Interviewer: Which surface of the arsenite efflux metallochaperone ArsD, from Bacilli, does this nanobody cover?

The target sequence: MKKIELFEPAMCCSTGVCGPSVDKELIQTTAIQRYVSVNAQGQAMFIRRNLAQNPDAFVRNPIVAQELKRQGINALPITLVNGQLVKTGEYPTINEFSSYLDMDLVAALVH

The starting binder: EVQLVESGGGLVQPGGSLTLSCAASGFTFSAILNAWYRQAPGKKRELVAGISNTGSTSYMDSVKGRFTISRDNAKNSVYLQMNSLRAEDTAVYYCATLTVLGDPLRLVWGQGTLVTVSS

Modelled complex:
């Protein structure tokens, strides 16, 4: 089973559309999360944690806390796969998410 | 050593206004989150408003348009302007800060200030 945890700096709702502008990375990430929730059949989970809504989660995760101490706000977003750090400072690309999840997200979401 | 002190709570009539203040001391900081939470008797603590170190803000749906969070870095303070107050806004209000500089990563809470909205 693959578990993605994405720790985000944004104070947006889970739809990925917040504030006065639309962020294409947030829209893509939300689409990936939705696809996983429908199609993974219990083989993957995609969890997103928002800094304002879930501040305790950032403190309680020792890997996330360490990266925030080391890099400050520039550490976010932080991506963990099965509890292991795979990316900081940027949202993963669709190819990276495909690799993390062992799913062909390009075929699924480009069509 | 790091302290948050809330003030500005009190009794107010429905439709009235209050300004809550939260003063931070004991650190020279770049807090990544400053936020106001509230807890009514018998209910879970809930996020009311948050402001990041970049100035991005977030509000719970029931307070949007009525409450405004702001930060004054020169005074090391965070504020919550509460307008058009309703009885359901009655709660103990807590400020919280997530700080990364000069200390271990910490989520620090104030002691709370009571806001009562009643006739």
């Amino acid at each position: 089973m693959k578990k993605i945890e994405l720790f985000e700096p944004a104070m947006c709702c889970s739809t990925g559309v917040c504030g006065p502008s639309v962020d294409k990375e947030l829209i893509q990430t939300t689409a990936i999360q939705r696809y996983v929730s429908v199609n993974a059949q219990g083989q993957a989970m995609f969890i997103r944690r928002n800094l304002a809504q879930n501040p305790d989660a950032f403190v309680r995760n020792p890997i996330v806390a360490q990266e925030l101490k080391r890099q400050g706000i520039n550490a976010l977003p932080i991506t963990l796969v099965n509890g292991q750090l795979v990316k900081t400072g940027e949202y993963p690309t669709i190819n990276e998410f495909s690799s993390y999840l062992d799913m062909d997200l390009v075929a699924a979401l480009v069509h | 050593e790091v302290q948050l002190v809330e003030s500005g709570g009190g009794l107010v009539q429905p439709g009235g206004s209050l300004t809550l203040s939260c003063a931070a001391s004991g650190f020279t900081f770049s807090a990544i989150l400053n936020a106001w939470y509230r807890q009514a008797p018998g209910k879970k603590r809930e996020l009311v408003a948050g402001i990041s170190n970049t100035g991005s803000t977030s509000y719970m749906d029931s307070v949007k348009g009525r409450f405004t969070i702001s930060r004054d870095n020169a005074k090391n303070s965070v504020y919550l302007q509460m307008n058009s107050l309703r009885a359901e806004d009655t709660a103990v209000y807590y400020c919280a800060t997530l700080t990364v500089l000069g200390d271990p990563l910490r989520l620090v809470w104030g002691q709370g200030t009571l806001v009562t909205v009643s006739s």

Designer: A patch of helices and neighbouring loops. Numbering each chain sequentially, binder Leu105 and Leu107 in CDR3 cover the target's helical surface from Pro55 to Lys69. Binder Leu33, Tyr37 and Leu47 meet the loop around target Ala52, while CDR2 reaches target Met11 and Ile73. All structures and binding effects here are computed rather than measured.

Interviewer: What do the binder mutations Leu33Val and Ser52Ile do?

Designer: Leu33 in CDR1 rests on target Leu51 and Ala52; Ser52 in CDR2 has no regular partner. The pair is predicted to weaken binding. No reliable pose emerges to explain why.

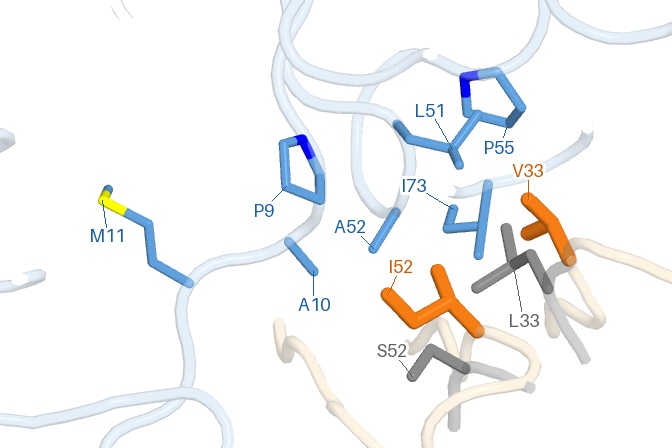
Leu33Val and Ser52Ile, with old side chains gray, new ones orange, and target residues, including Leu51 and Ala52, blue. Here and below, any dashes link polar atoms that lie close in one sampled model; the text follows the consensus of the predictions, so the two can differ.

Interviewer: And Gly50Trp with Thr57Val, in CDR2?

Designer: Gly50 makes no lasting contact, and Thr57 grazes target Met11. Predicted affinity is about the same. Trp50 reaches target Ile73 in a shifted pose, but binder positions 57 and 58 leave Met11, so gain and loss may cancel.

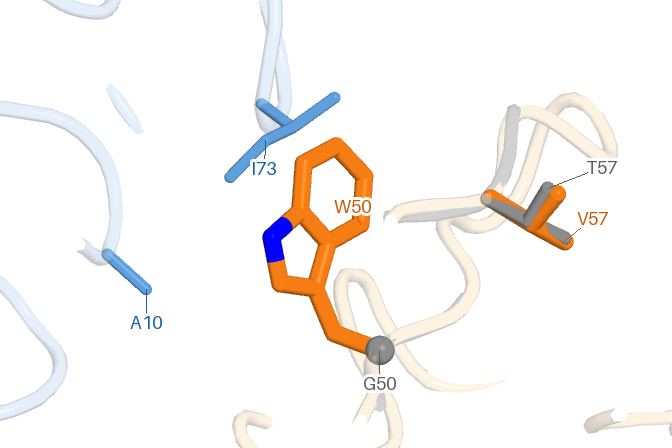
Gly50Trp and Thr57Val with target Ala10 and Ile73, the old binder overlaid on the new pose.

Interviewer: What about Leu33Ile with Leu107Lys?

Designer: Leu33 lies against target Leu51 and Ala52, and Leu107 against target Pro55 and Asp56. Predicted affinity hardly moves, yet the binder docks differently. Ile33 meets target Val106, Leu109 and Val110, and Lys107 hydrogen-bonds to the Val110 backbone. That says little about the original site, and the starting sequence remains the working design.

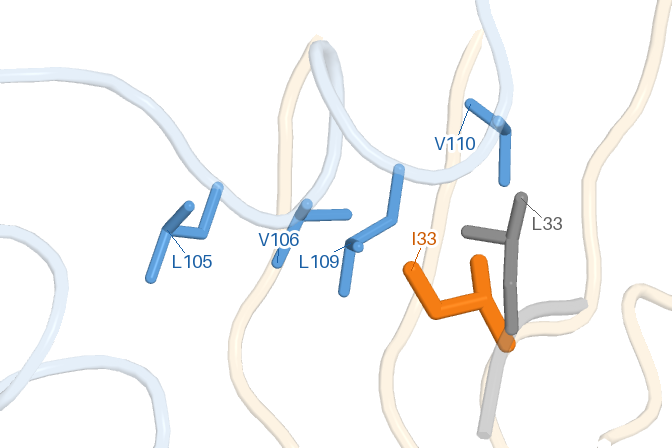
Leu33Ile with target Val106, Leu109 and Val110, the old binder overlaid on the new pose.

Interviewer: How do Thr54Asp and Ser58Val fare?

Designer: Both are in CDR2, where Thr54 has no consistent contact and Ser58 touches target Met11. Predicted affinity increases greatly, and this variant becomes the working design. The pose shifts, placing Asp54 against target Ile73 and Val58 against target Met11 and Cys12. Valine plausibly suits those sulfur-bearing, largely nonpolar side chains better than serine, though either mutation could supply the gain.

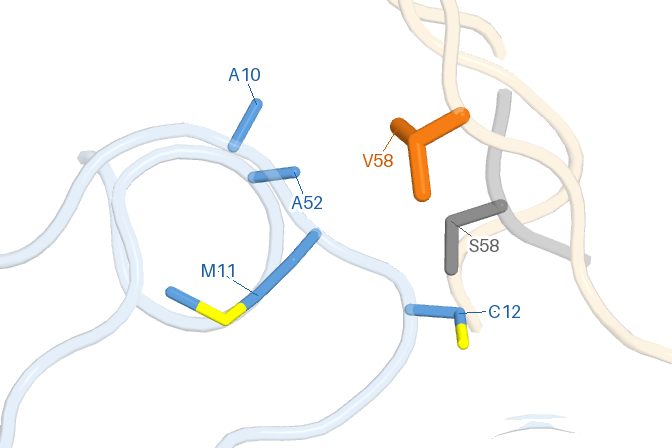
Ser58Val beside target Ala10, Met11 and Cys12.

Interviewer: What happens with Val58Trp?

Designer: It replaces the valine lying on target Met11 and Cys12, and is predicted to weaken binding. Trp58 meets target Ala10 instead. As the binder shifts, it gains contacts with target Gly72 and Val59 but loses others with Ala52, Gln53 and Ile73. The ring may be too bulky here.

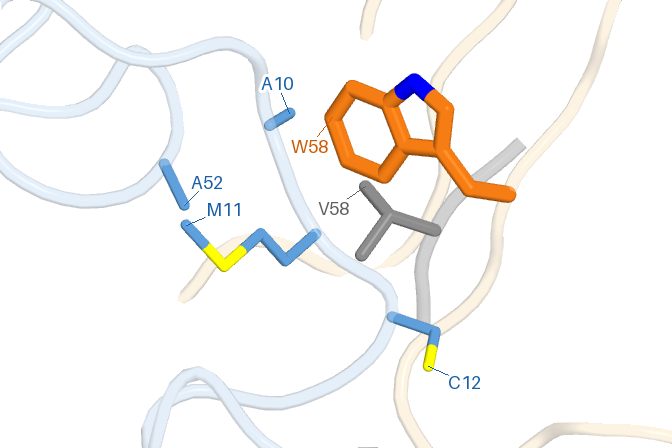
Val58Trp with target Ala10, Met11 and Cys12.

Interviewer: And Val58Ser together with Asp103Ser?

Designer: Val58 covers target Met11 and Cys12, while Asp103 in CDR3 forms a salt bridge with target Lys69. Predicted affinity decreases. The pose moves, and the serines only brush target Ser14 and Lys69, respectively. Lost nonpolar contact at position 58 is a plausible cause, though this variant doesn't isolate it.

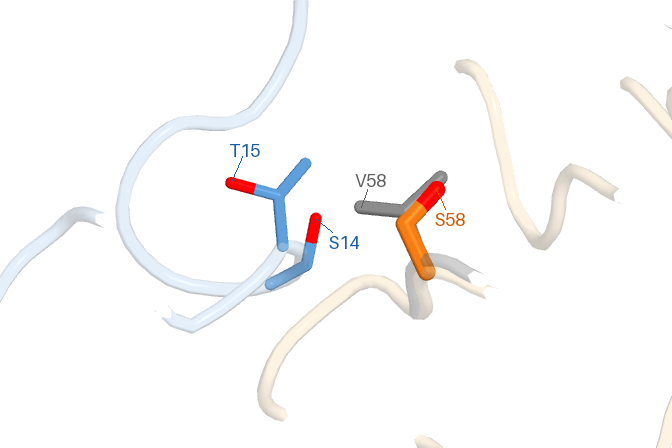
Val58Ser with target Ser14 and Thr15, the old binder overlaid on the new pose.

Interviewer: What comes of Asp54Ile with Tyr59Phe?

Designer: Asp54 leans on target Ile73, and Tyr59, also in CDR2, skims target Cys12. Together the mutations are predicted to weaken binding. Ile54 still meets Ile73, but the pose shifts: binder Val58 and Phe59 miss Cys12, and binder Leu33 leaves target Ala52. A more hydrophobic CDR2 apparently need not fit better.

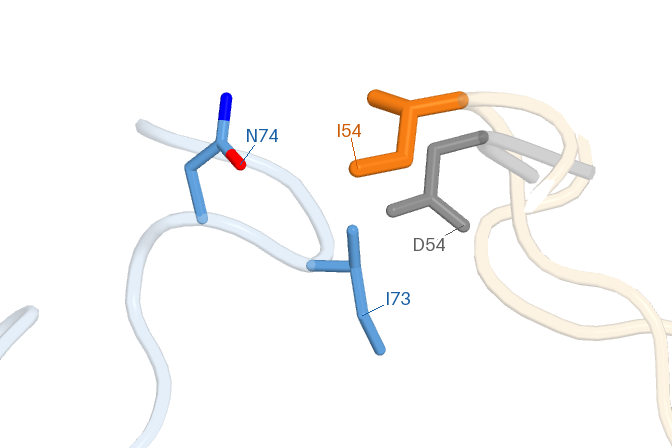
Asp54Ile near target Ile73 and Asn74.

Interviewer: And Val100Ile, in CDR3?

Designer: Val100 sits against target Lys69. Predicted binding is essentially unchanged. Isoleucine keeps that contact, and its extra carbon finds no new partner, so valine stays.

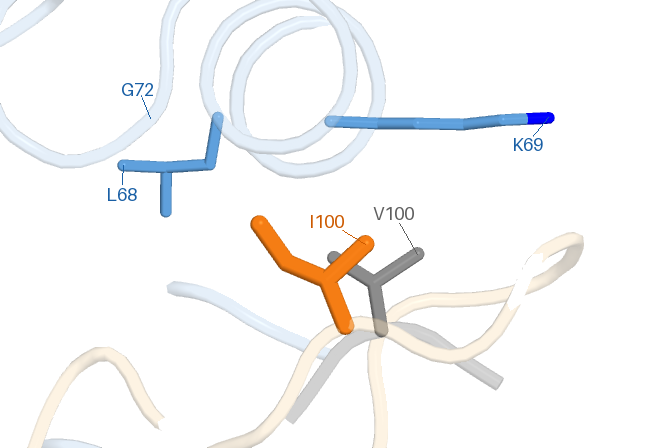
Val100Ile with target Leu68, Lys69 and Gly72.

Interviewer: What does Asp103Glu do?

Designer: It lengthens the side chain that pairs with target Lys69. Predicted affinity holds roughly level. Glu103 has no persistent contact, which suggests the salt bridge contributes little, as is common for charges exposed to water.

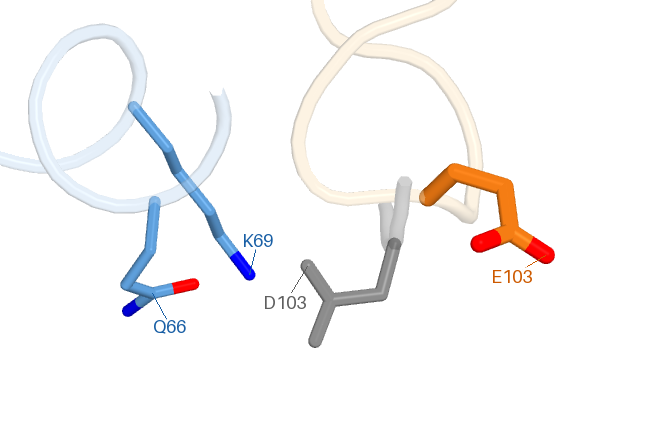
Asp103Glu with target Gln66 and Lys69.

Interviewer: How about Arg106Phe and Leu107Asn?

Designer: In CDR3, Arg106 just reaches target Val59, and Leu107 covers target Pro55 and Asp56. Predicted affinity decreases sharply. Phe106 remains marginal, while Asn107 touches Pro55 and hydrogen-bonds to Asp56; binder Leu47 also loses target Gln53. The hydrogen bond may not repay the loss of leucine's nonpolar surface, though removing the arginine could matter too.

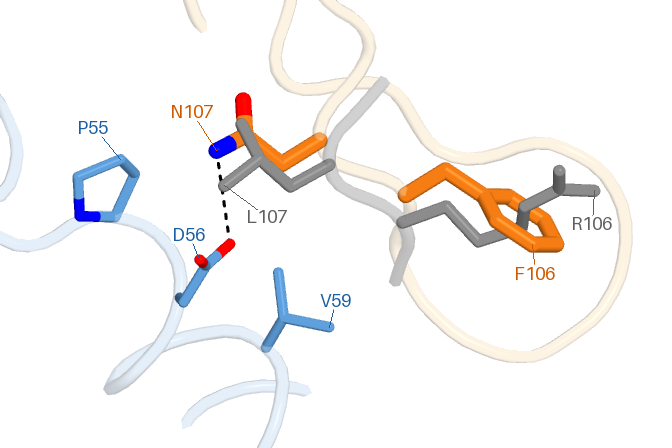
Arg106Phe and Leu107Asn beside target Pro55, Asp56 and Val59.

Interviewer: And Asp54Ile paired with Leu107Phe?

Designer: Asp54 contacts target Ile73, and Leu107 target Pro55 and Asp56. This variant is predicted to weaken binding greatly. Its placement is too uncertain for contacts to explain the drop. Both variants containing Ile54 lose ground, but each carries another mutation.

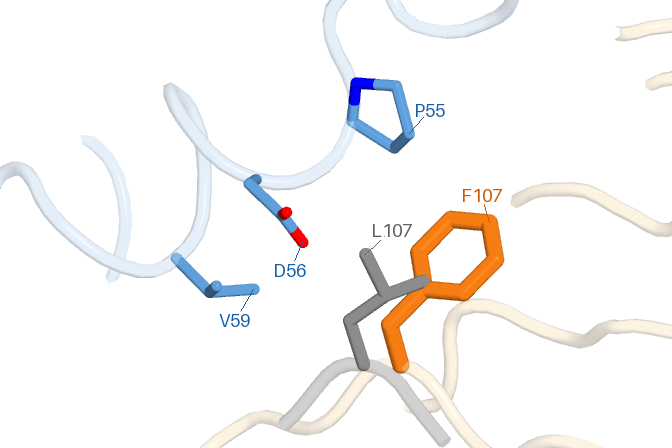
Leu107Phe with target Pro55, Asp56 and Val59.

Interviewer: What about Thr28Ser with Val100Ile?

Designer: Thr28 in CDR1 has no settled partner, and Val100 touches target Lys69. There is little change in predicted affinity. Ser28 stays uninvolved and Ile100 only grazes Lys69. Binder Ile32 loses target Leu68 and binder Val58 loses target Cys12, so those particular contacts seem dispensable.

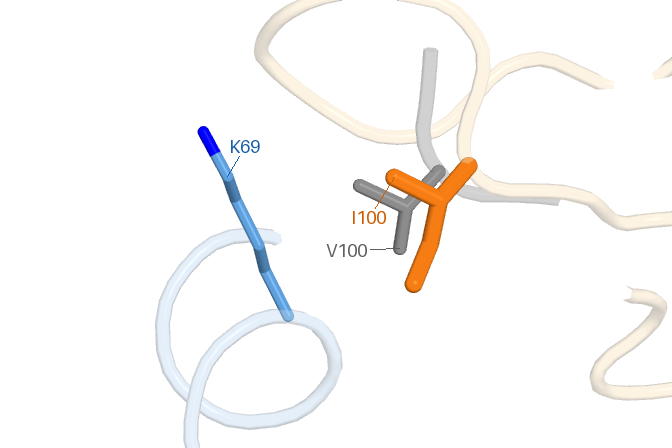
Val100Ile beside target Lys69.

Interviewer: What follows from Leu98Arg and Asp103Ser?

Designer: Leu98 in CDR3 rests on target Leu51, and Asp103 bridges to target Lys69. A large decrease in predicted affinity follows, with no dependable pose. Since the bridge seemed expendable with Glu103, I suspect the charged arginine beside nonpolar Leu51, although Ser103 also appears in the earlier losing pair.

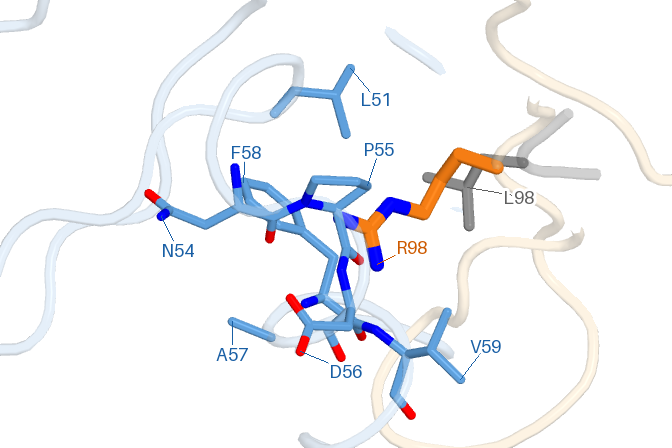
Leu98Arg near target Leu51, Pro55 and Phe58, the variant overlaid on the earlier design's pose.

Interviewer: And Asp54Glu with Leu105Ile?

Designer: Asp54 touches target Ile73, while Leu105 nestles among target Val59, Ala65 and Leu68. Predicted binding stays much the same. Ile105 keeps those partners and adds target Lys69. In the shifted pose, CDR2 gives up contacts with target Ile73 and Cys12. New ones may compensate: binder Ser56 with target Met11, binder Leu98 with target Val59, and a hydrogen bond from binder Gly102's backbone to Lys69.

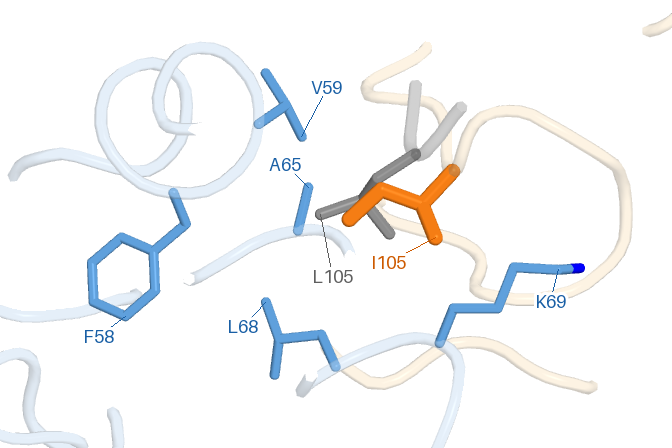
Leu105Ile among target Val59, Ala65, Leu68 and Lys69.

Interviewer: How do Leu98Ile and Leu107Asp fare?

Designer: Leu98 meets target Leu51, and Leu107 target Pro55 and Asp56. The pair is predicted to weaken binding severely. Ile98 keeps Leu51 and adds Pro55, whereas Asp107 leaves leucine's partners for target Val59. Repulsion from Asp56 and lost nonpolar packing are plausible causes, though Ile98 may contribute.

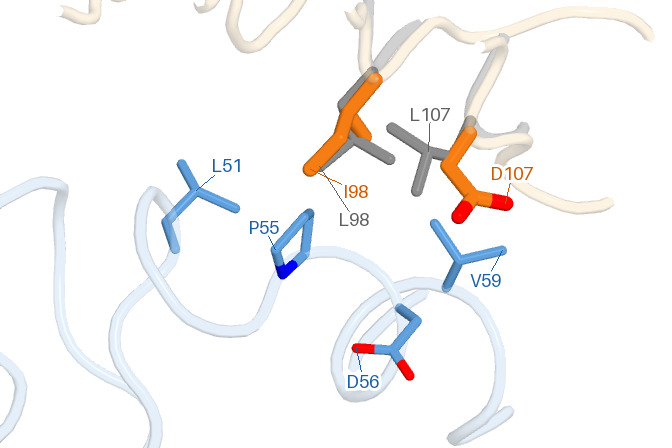
Leu98Ile and Leu107Asp with target Leu51, Pro55, Asp56 and Val59.

Interviewer: What does Asn53Ser do?

Designer: Asn53 in CDR2 lies against target Ile73. The mutation is predicted to strengthen binding and joins the working design. Ser53 only brushes Ile73, so added contact doesn't explain the gain. Perhaps the smaller side chain avoids pressing a polar amide against a nonpolar surface.

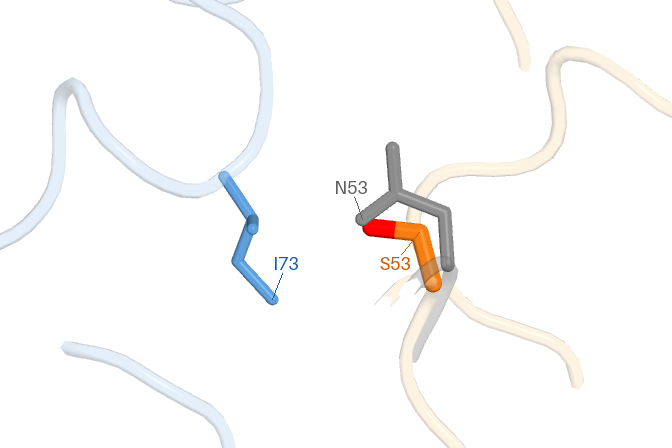
Asn53Ser beside target Ile73.

Interviewer: Which design comes out best overall?

Designer: The one carrying Asn53Ser, Thr54Asp and Ser58Val. Its predicted affinity is far above the start's, and its interface is modelled with confidence.

Its sequence: EVQLVESGGGLVQPGGSLTLSCAASGFTFSAILNAWYRQAPGKKRELVAGISSDGSTVYMDSVKGRFTISRDNAKNSVYLQMNSLRAEDTAVYYCATLTVLGDPLRLVWGQGTLVTVSS

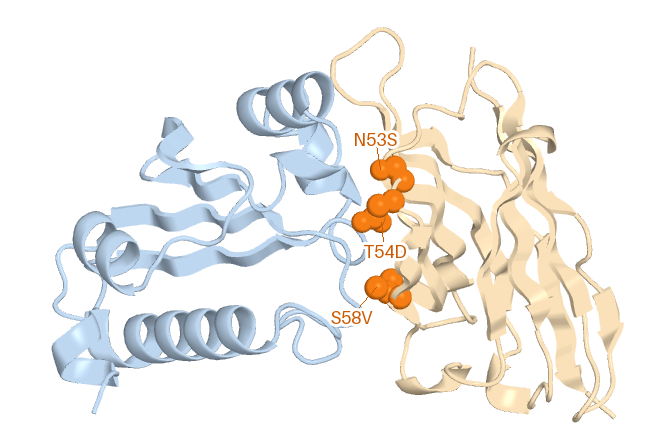
The whole final complex, target pale blue and binder pale orange, with Asn53Ser, Thr54Asp and Ser58Val as orange spheres.

Interviewer: So what does this target want from a binder?

Designer: The predictions favor medium-sized nonpolar side chains across most of the site. Binder Leu105 covers target Phe58, Val59, Ala65 and Leu68, with isoleucine apparently tolerated, and binder Leu107 covers target Pro55 and Asp56. Binder Ile32, Leu33 and Leu47 hold the loop at target Leu51 and Ala52, whose backbone hydrogen-bonds with binder Tyr37. Valine or isoleucine serves at binder position 100, against target Lys69.

In CDR2, they favor a small serine at 53, and aspartate at 54 against target Ile73 combined with valine at 58 against target Ala10 and Met11. They disfavor tryptophan at 58. On the less certain evidence of paired mutations, they also argue against isoleucine at 54, serine at 58 or 103, arginine at 98, and asparagine, aspartate or phenylalanine in place of binder Leu107.